Shaping a helical minibinder against the TrpR like protein YerC/YecD

The site on this bacterial target, the TrpR like protein YerC/YecD, mixes oily side chains with charged ones along a helix. A binder must cover the hydrophobic surface without stranding the nearby charges, which give up water when buried. All structures and effects here are computed by comparing predicted complexes, and none is measured.

Target sequence: MPHVSKRKLDKLKEEELVHSFNLVLAKISNEKEMQDFLGSLLTITERVMLAKRLAIAILLKEGISQNRISSALNVTQATVSRMQLFLEVRGQGYNIAFKKLISEKILAEFKKYLLKLASYSIRAAGGYVKPEII

Starting binder sequence: DNMREYLIEQYEEAMERANSFSERAIRKARSGDGSKDEIDRLADKAFYWWDVADEYLEQIRNV

A model of the two together, with the target as the first chain:
């Protein structure tokens, strides 16, 4: 996630700002426009981090072990554990994405890709003989 | 090496604390036991200790 300033807007202004942001996202109607918008809004690193967050959530929903997810996506154990807890206590918004993965063929192919990646990457991610803290 | 070993120990202790709070929060969320505030407090403690662990991990990488 991008670093957010420690100085806060007042709560009502923050709520209006977030609401307006959500409205803009809701009006973007296709992948091409979304790619152009997010490519300008976010750095490459930020986009990858958000994509990995969604991928972790999908793999956890499918029952993939946290160690395999950490290896497959090259993220720390803490990152995966944080997502697991988030899904359990604050994760209702991810249910929208999960429903779409079931109902849309393109998004279902994304899930198949992630599962294949988790299968291959055990060997690649474990290429170091002695485990180090990542 | 002594600094690296110390940092690894601190990292592991922070992870253990975070995982303990996380398991408690998940258990309460699944059982329906405990208020939303109690579950959120436990979750926030877990998030805090994972942040601490990440700080140690970063230091390990710089040693």
């Amino acid at each position: 996630m991008p670093h957010v300033s420690k100085r806060k807007l007042d709560k009502l202004k923050e709520e209006e700002l977030v609401h307006s942001f959500n409205l803009v996202l809701a009006k973007i109607s296709n992948e091409k426009e979304m790619q152009d918008f997010l490519g300008s809004l976010l750095t490459i690193t930020e986009r990858v981090m958000l994509a990995k967050r969604l991928a972790i959530a999908i793999l956890l929903k499918e029952g993939i072990s946290q160690n395999r997810i950490s290896s497959a996506l090259n993220v720390t154990q803490a990152t995966v554990s944080r997502m697991q807890l988030f899904l359990e206590v604050r994760g209702q918004g991810y249910n929208i994405a999960f429903k779409k993965l079931i109902s849309e063929k393109i998004l279902a192919e994304f899930k198949k890709y992630l599962l294949k990646l988790a299968s291959y990457s055990i060997r690649a991610a474990g290429g170091y003989v002695k485990p180090e803290i990542i | 090496d002594n600094m690296r070993e110390y940092l690894i120990e601190q990292y592991e202790e922070a992870m253990e604390r975070a995982n303990s709070f996380s398991e408690r929060a998940i258990r309460k969320a699944r059982s329906g036991d405990g208020s939303k505030d109690e579950i959120d407090r436990l979750a926030d403690k877990a998030f805090y200790w994972w942040d601490v662990a990440d700080e140690y991990l970063e230091q390990i990488r710089n040693v």

The binder has 63 residues, and every residue numbered higher below belongs to the target. Initially, its first helix sets Met15 against Gln77 and Ala78, Ile26 against Leu85 and Glu88, and Arg30 in a salt bridge with Glu88. Its second helix covers the stretch from Ala78 to Val89 with Ile39, Ala43, Phe47 and Trp50, while aspartates pair with Arg82 and Arg90. This design is the first running best, and each candidate is built from and compared with the running best of the moment.

The first candidate, Ile39Phe with Leu57Glu, is predicted to weaken binding greatly. Ile39 rested against the target's Val89 and Leu57 against Thr76, but the variant cannot be placed reliably. A bulky ring may crowd the first contact, or a charge may spoil the second.

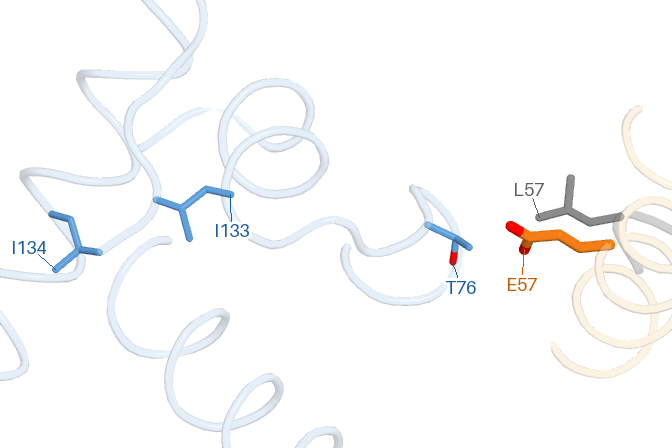
Leu57Glu near Thr76, Ile133 and Ile134, with the old side chain gray, the new one orange and target residues blue. The close-ups each come from a single predicted structure, whose polar contacts are dashed; the text goes by what most predictions agree on, which may be fewer bonds.

Arg4Ile, Asp40Asn, Phe47Arg and Leu57Ile together are computed to be highly unfavorable, and no dependable complex emerges. On the second helix, Asn40 lacks the charge that paired with the target's Arg90. Arg47 brings a positive charge where a ring lay against Arg82 and Leu85, so repulsion is one plausible cause.

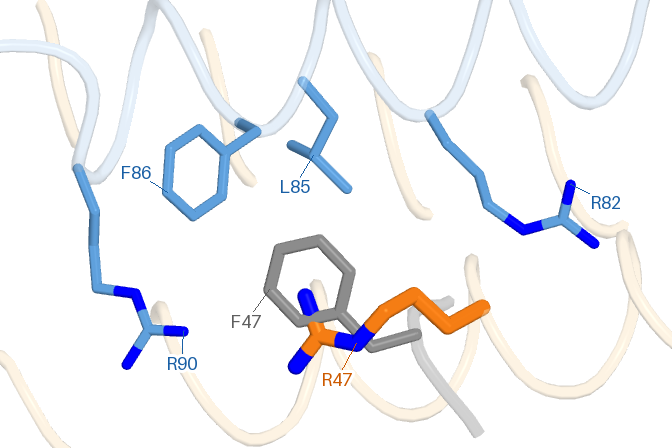
Phe47Arg beside the target's Arg82, Leu85, Phe86 and Arg90.

Pairing Arg30Gly with Phe47Glu is expected to hurt. Glycine removes the salt bridge to the target's Glu88 and tends to loosen helices. Glutamate might seem a good partner for Arg82, but it offers Leu85 little hydrophobic cover. The binding arrangement becomes uncertain, leaving these explanations tentative.

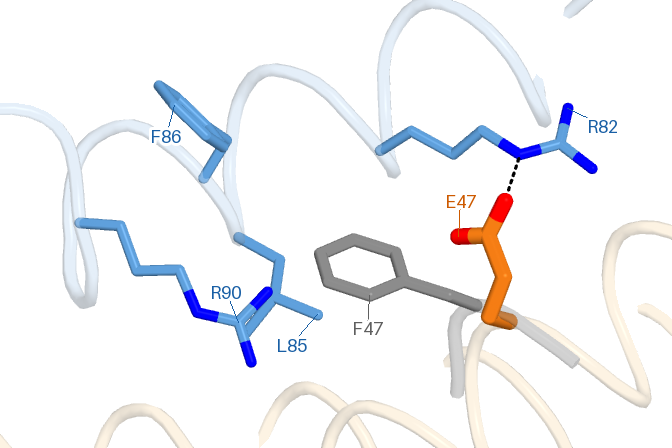
Phe47Glu among the target's Arg82, Leu85, Phe86 and Arg90.

With Met15Ala, Ala25Asp and Ile39Gln, affinity is expected to fall sharply. Alanine shortens the side chain that reached the target's Gln77 and Ala78, while the other changes put polar groups near Leu85 and Val89. Lost hydrophobic contact could explain why no clear docking position is found.

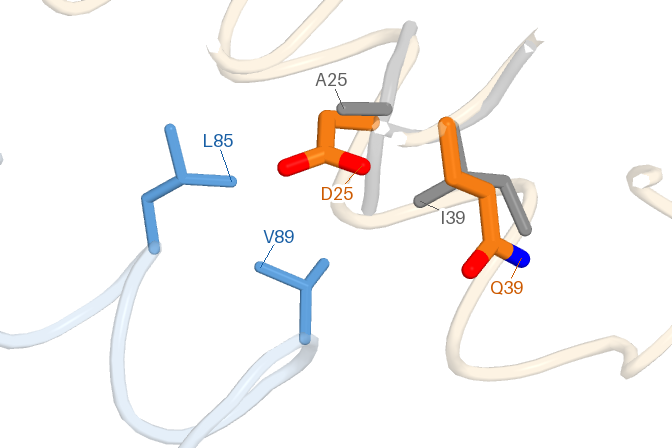
Ala25Asp and Ile39Gln near the target's Leu85 and Val89, with the variant laid onto the earlier pose.

Tyr11Phe plus Phe47Tyr is predicted to weaken binding. Position 11 has no consistent target contact either way. Tyr47 stays against Arg82 and Leu85 and adds hydrogen bonds to the backbone of Arg82 and Phe86. However, the binder's Met15 leaves Gln77 and Ala78, and Trp50 leaves Ala78, which may outweigh the new bonds.

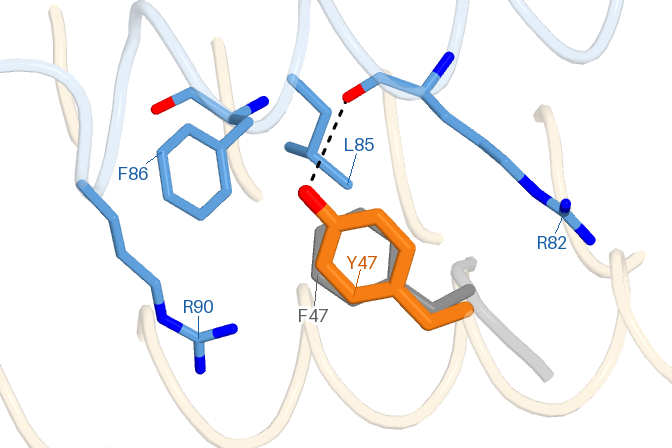
Phe47Tyr with the target's Arg82, Leu85, Phe86 and Arg90.

The combination of Ala29Val, Asp40Glu and Trp50Phe is expected to enhance affinity, and it becomes the running best. Val29 only grazes the target, and the longer Glu40 keeps the salt bridge to Arg90. Phe50 retains Ala78, Ser81 and Arg82 but releases Leu85, while the binder's Phe47 gains Phe86. The smaller ring may let the helix settle better, though no change is tested alone.

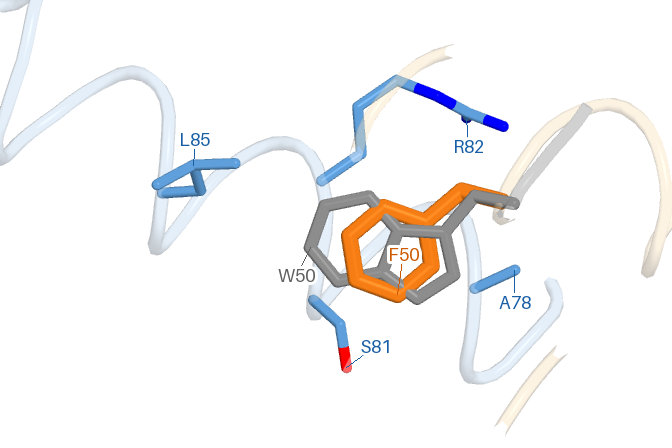
Trp50Phe facing the target's Ala78, Ser81, Arg82 and Leu85.

Next, Tyr11His with Phe47Tyr is computed to be favorable, and both changes carry forward. His11 makes no lasting target contact. Tyr47 keeps Arg82 and Leu85 but loses Phe86 and Arg90, and the Asp44 bridge to Arg90 opens. Elsewhere, the binder's Asp54 meets Ile133 and Arg61 hydrogen-bonds to the Pro131 backbone. Tyr47 has now appeared in both a loss and a gain, so its value may depend on context.

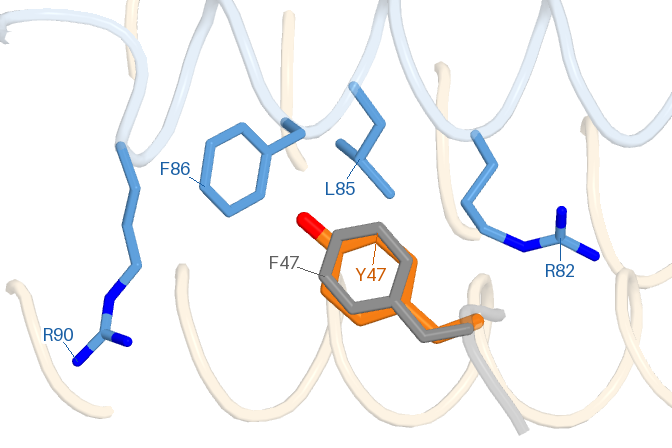
Phe47Tyr in the vicinity of the target's Arg82, Leu85, Phe86 and Arg90.

Ile26Asp and Tyr47Met are predicted to weaken binding severely, leaving no trustworthy pose. Both original residues touched the target's Leu85. Aspartate puts a negative charge near that leucine and Glu88, while methionine trades a flat ring for a flexible chain. Either could undermine the shared patch.

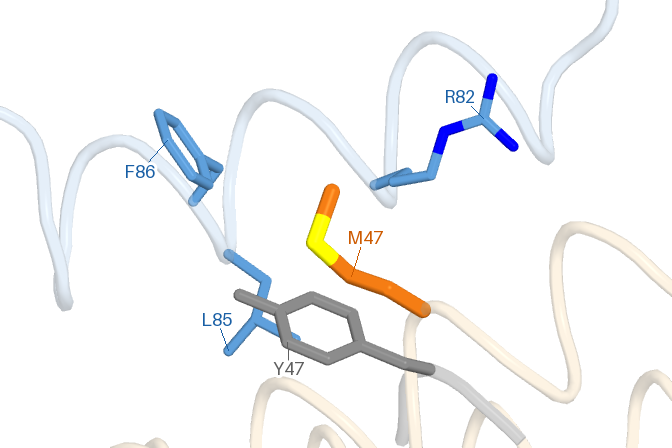
Tyr47Met next to the target's Arg82, Leu85 and Phe86.

Introducing Ile26Asn with Ala46Phe is expected to hurt badly. The complex is again poorly defined. Asparagine is neutral but still a polar replacement beside the target's Leu85. Ala46 lay at the fringe of the same leucine, where a phenyl ring may not fit.

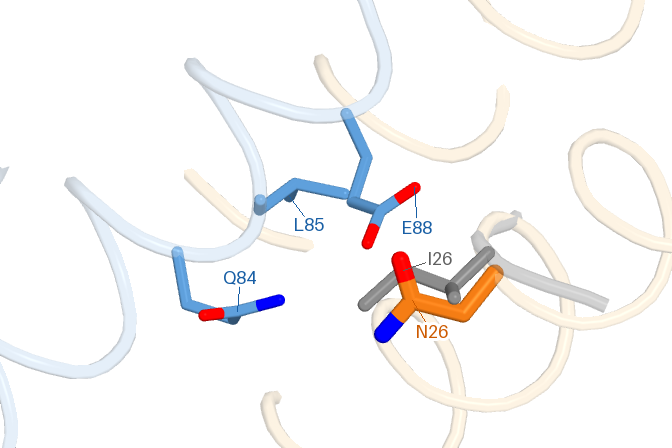
Ile26Asn near the target's Gln84, Leu85 and Glu88, with the variant laid onto the earlier pose.

For Arg30Lys with Tyr47Val, the computed effect is unfavorable. Lysine keeps the charge but not the salt bridge to the target's Glu88, and valine only brushes Arg82 and Leu85. Both appear to lack the former reach, and a new contact between the binder's Val29 and Val89 does not compensate.

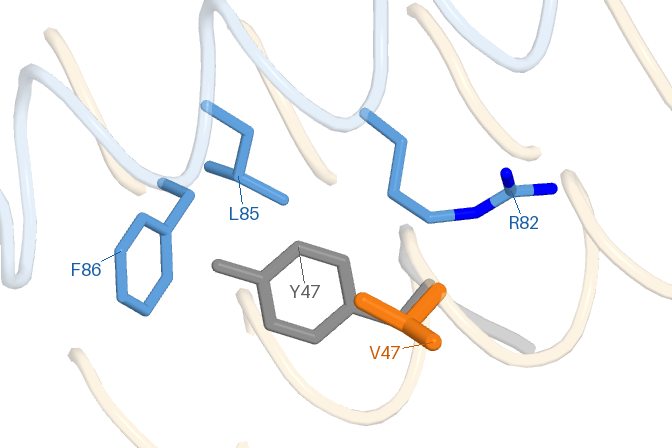
Tyr47Val opposite the target's Arg82, Leu85 and Phe86.

Two conservative changes, Ile26Val and Asp54Glu, are expected to reduce affinity. Val26 still meets the target's Glu88 but no longer Leu85. Glu54 keeps a hydrogen bond to Thr76 and adds bonds to Thr79, while giving up Arg82 and Ile133. The binder's Arg61 also loses Pro131. Uncovering part of Leu85 is one likely cost.

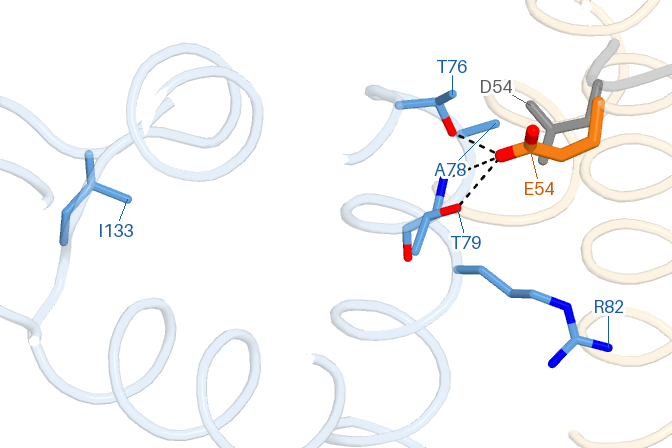
Asp54Glu amid the target's Thr76, Ala78, Thr79, Arg82 and Ile133.

Ile26Tyr alongside Asp51Glu is predicted to weaken binding. Tyr26 preserves contact with the target's Leu85 and Glu88 and adds a hydrogen bond to the Leu85 backbone, while Glu51 still pairs with Arg82. These local contacts do not explain the decline, although the more distant ones with Pro131 and Ile133 disappear.

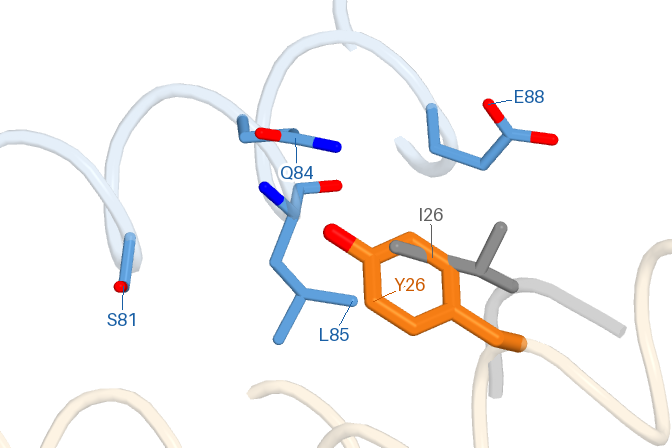
Ile26Tyr alongside the target's Ser81, Gln84, Leu85 and Glu88.

A candidate carrying Val29Ala, Arg30Glu, Ile39Leu and Phe50Tyr is computed to be strongly unfavorable. Leu39 and Tyr50 keep their predecessors' partners, and Ala29 remains peripheral. Glu30, however, replaces a salt bridge with a like charge close to the target's Glu88, making repulsion the most evident suspect.

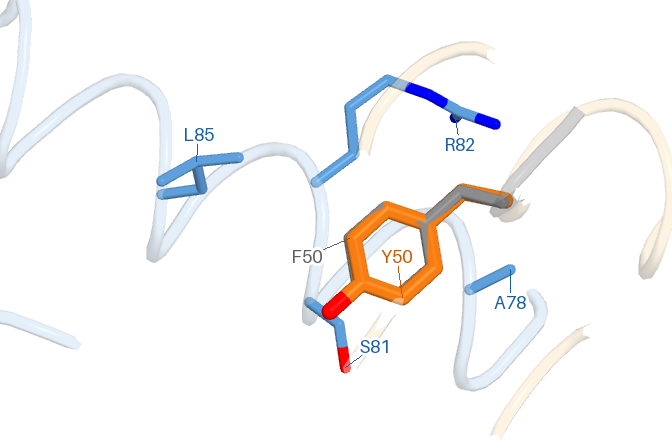
Phe50Tyr against the target's Ala78, Ser81, Arg82 and Leu85.

Arg17Lys, Lys36Arg and Leu57Val leave predicted binding about unchanged, so none is kept here. Position 17 stays off the interface. Arg36 gains a hydrogen bond to the target's Val89 backbone, and Val57 touches Ile134 as well as Thr76. Losing the Asp54 contact with Ile133 and the Arg61 bond to Pro131 may offset these gains.

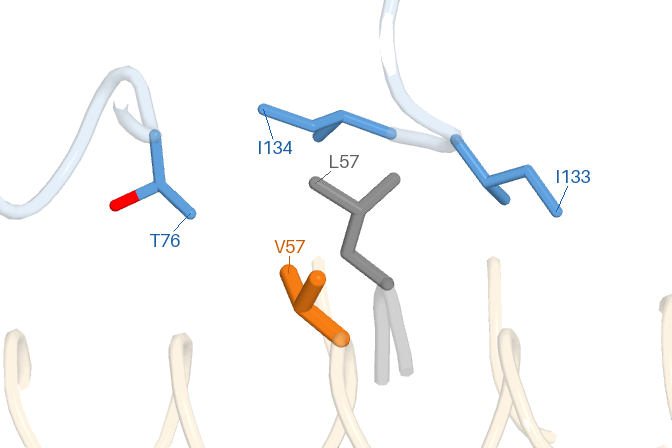
Leu57Val near the target's Thr76, Ile133 and Ile134.

Combining Lys36Arg, Ala46Gly, Tyr47Phe and Leu57Val is predicted to strengthen binding, giving a new running best. Arg36 again bonds to the target's Val89 backbone, Val57 stays on Thr76, and Gly46 only skims Leu85. Phe47 now reaches Phe86 and Arg90 as well as Arg82 and Leu85. The binder's Asp44 regains Arg90 and Ala43 meets Val89, while Asp54 trades Arg82 for Thr79 and the Pro131 and Ile133 contacts go. Since Arg36 and Val57 brought no net gain in the previous candidate, the changes at 46 and 47 probably matter.

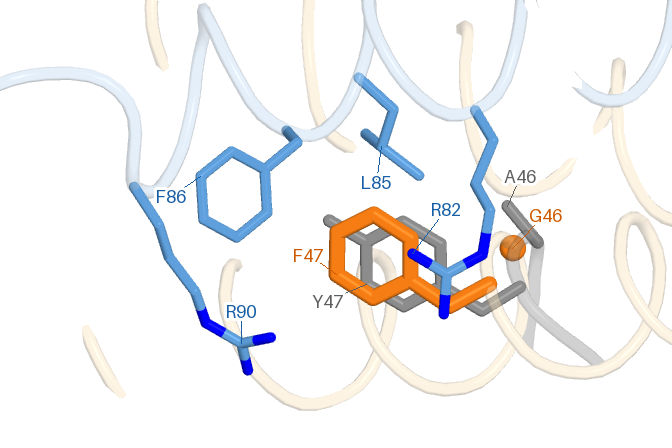
Tyr47Phe and Ala46Gly with the target's Arg82, Leu85, Phe86 and Arg90.

Arg36Trp, Glu40Asp, Ala43Leu and Phe47Gln are expected to reduce affinity drastically, and the binder finds no well-supported position. Tryptophan removes the group that bonded to the target's Val89, and aspartate shortens the reach toward Arg90. Leucine may overfill the space against Leu85 and Val89, while glutamine takes away the central ring.

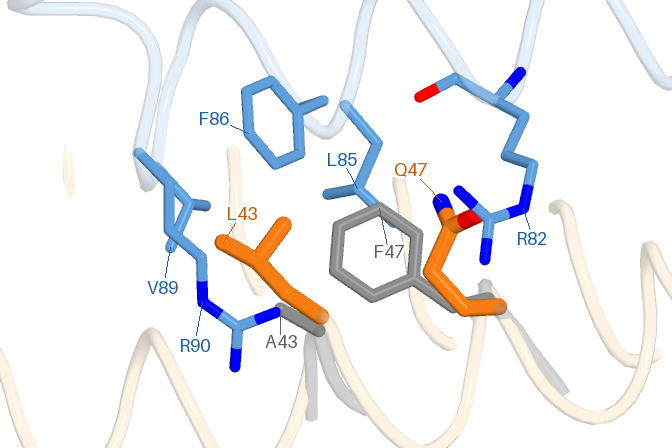
Phe47Gln and Ala43Leu near the target's Arg82, Leu85, Phe86, Val89 and Arg90, with the variant laid onto the earlier pose.

The set Ala25Gly, Glu40Lys, Ala43Ser and Arg61Leu is expected to hurt. Gly25 loses a marginal contact, Ser43 still meets the target's Leu85 and Val89, and Leu61 finds Lys130 and Pro131. Arg90, though, loses its salt bridges to positions 40 and 44 and its contact with Phe47. The charge reversal at 40 plausibly drives that separation.

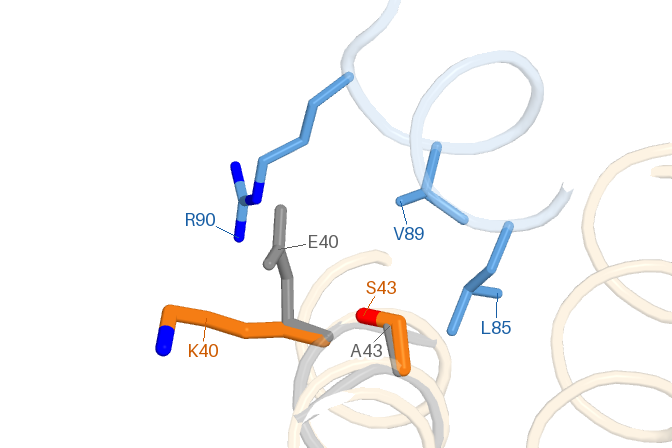
Ala43Ser and Glu40Lys near the target's Leu85, Val89 and Arg90, with the old binder laid onto the new pose.

Val29Ile, Arg30Ala and Asp54Asn are computed to be roughly neutral, and the running best stands. Ala30 abandons the salt bridge to the target's Glu88, but the larger Ile29 now presses against Glu88 and Val89, perhaps compensating. Asn54 keeps the hydrogen bonds to Thr76 and Thr79, suggesting that they need no charge.

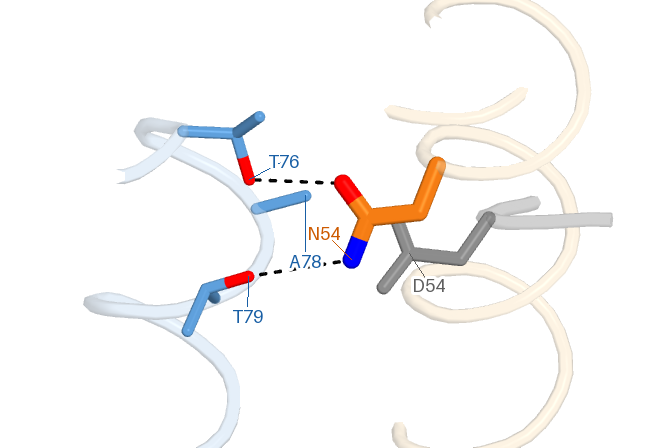
Asp54Asn beside the target's Thr76, Ala78 and Thr79.

The overall best differs from the start by Tyr11His, Ala29Val, Lys36Arg, Asp40Glu, Ala46Gly, Trp50Phe and Leu57Val, with position 47 back at phenylalanine. It is predicted to bind far better than the starting design, with a confidently modelled interface.

Final binder sequence: DNMREYLIEQHEEAMERANSFSERAIRKVRSGDGSRDEIERLADKGFYWFDVADEYVEQIRNV

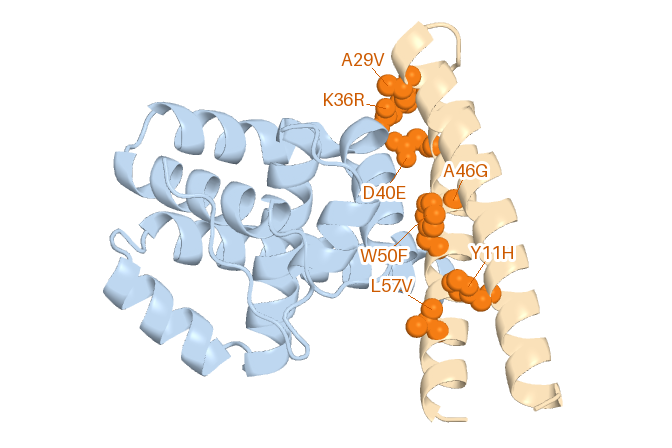
The whole final complex, with the target pale blue, the binder pale orange and side chains that differ from the start as orange spheres.

The predictions favor a hydrophobic center around the target's Leu85 and Val89, supplied by the binder's Ile26, Ile39, a small residue at 43 and an aromatic ring at 47. Phenylalanine there also reaches Arg82, Phe86 and Arg90, though tyrosine can serve. Phe50 and Met15 extend the cover toward Ala78. Around the rim, they favor acids at 40 and 44 for Arg90, an acid at 51 for Arg82, and a hydrogen-bonding residue at 54 for Thr76 and Thr79. Arg36 suits the Val89 backbone and Arg30 suits Glu88, although the latter bridge appears dispensable in a design with Ile29.

Because changes came in groups, the cautions are inferences. The predictions disfavor nonaromatic residues at 47, replacements for Ile26 or Ile39, added bulk at 43 or 46, and like charges facing the target's Glu88 or Arg90.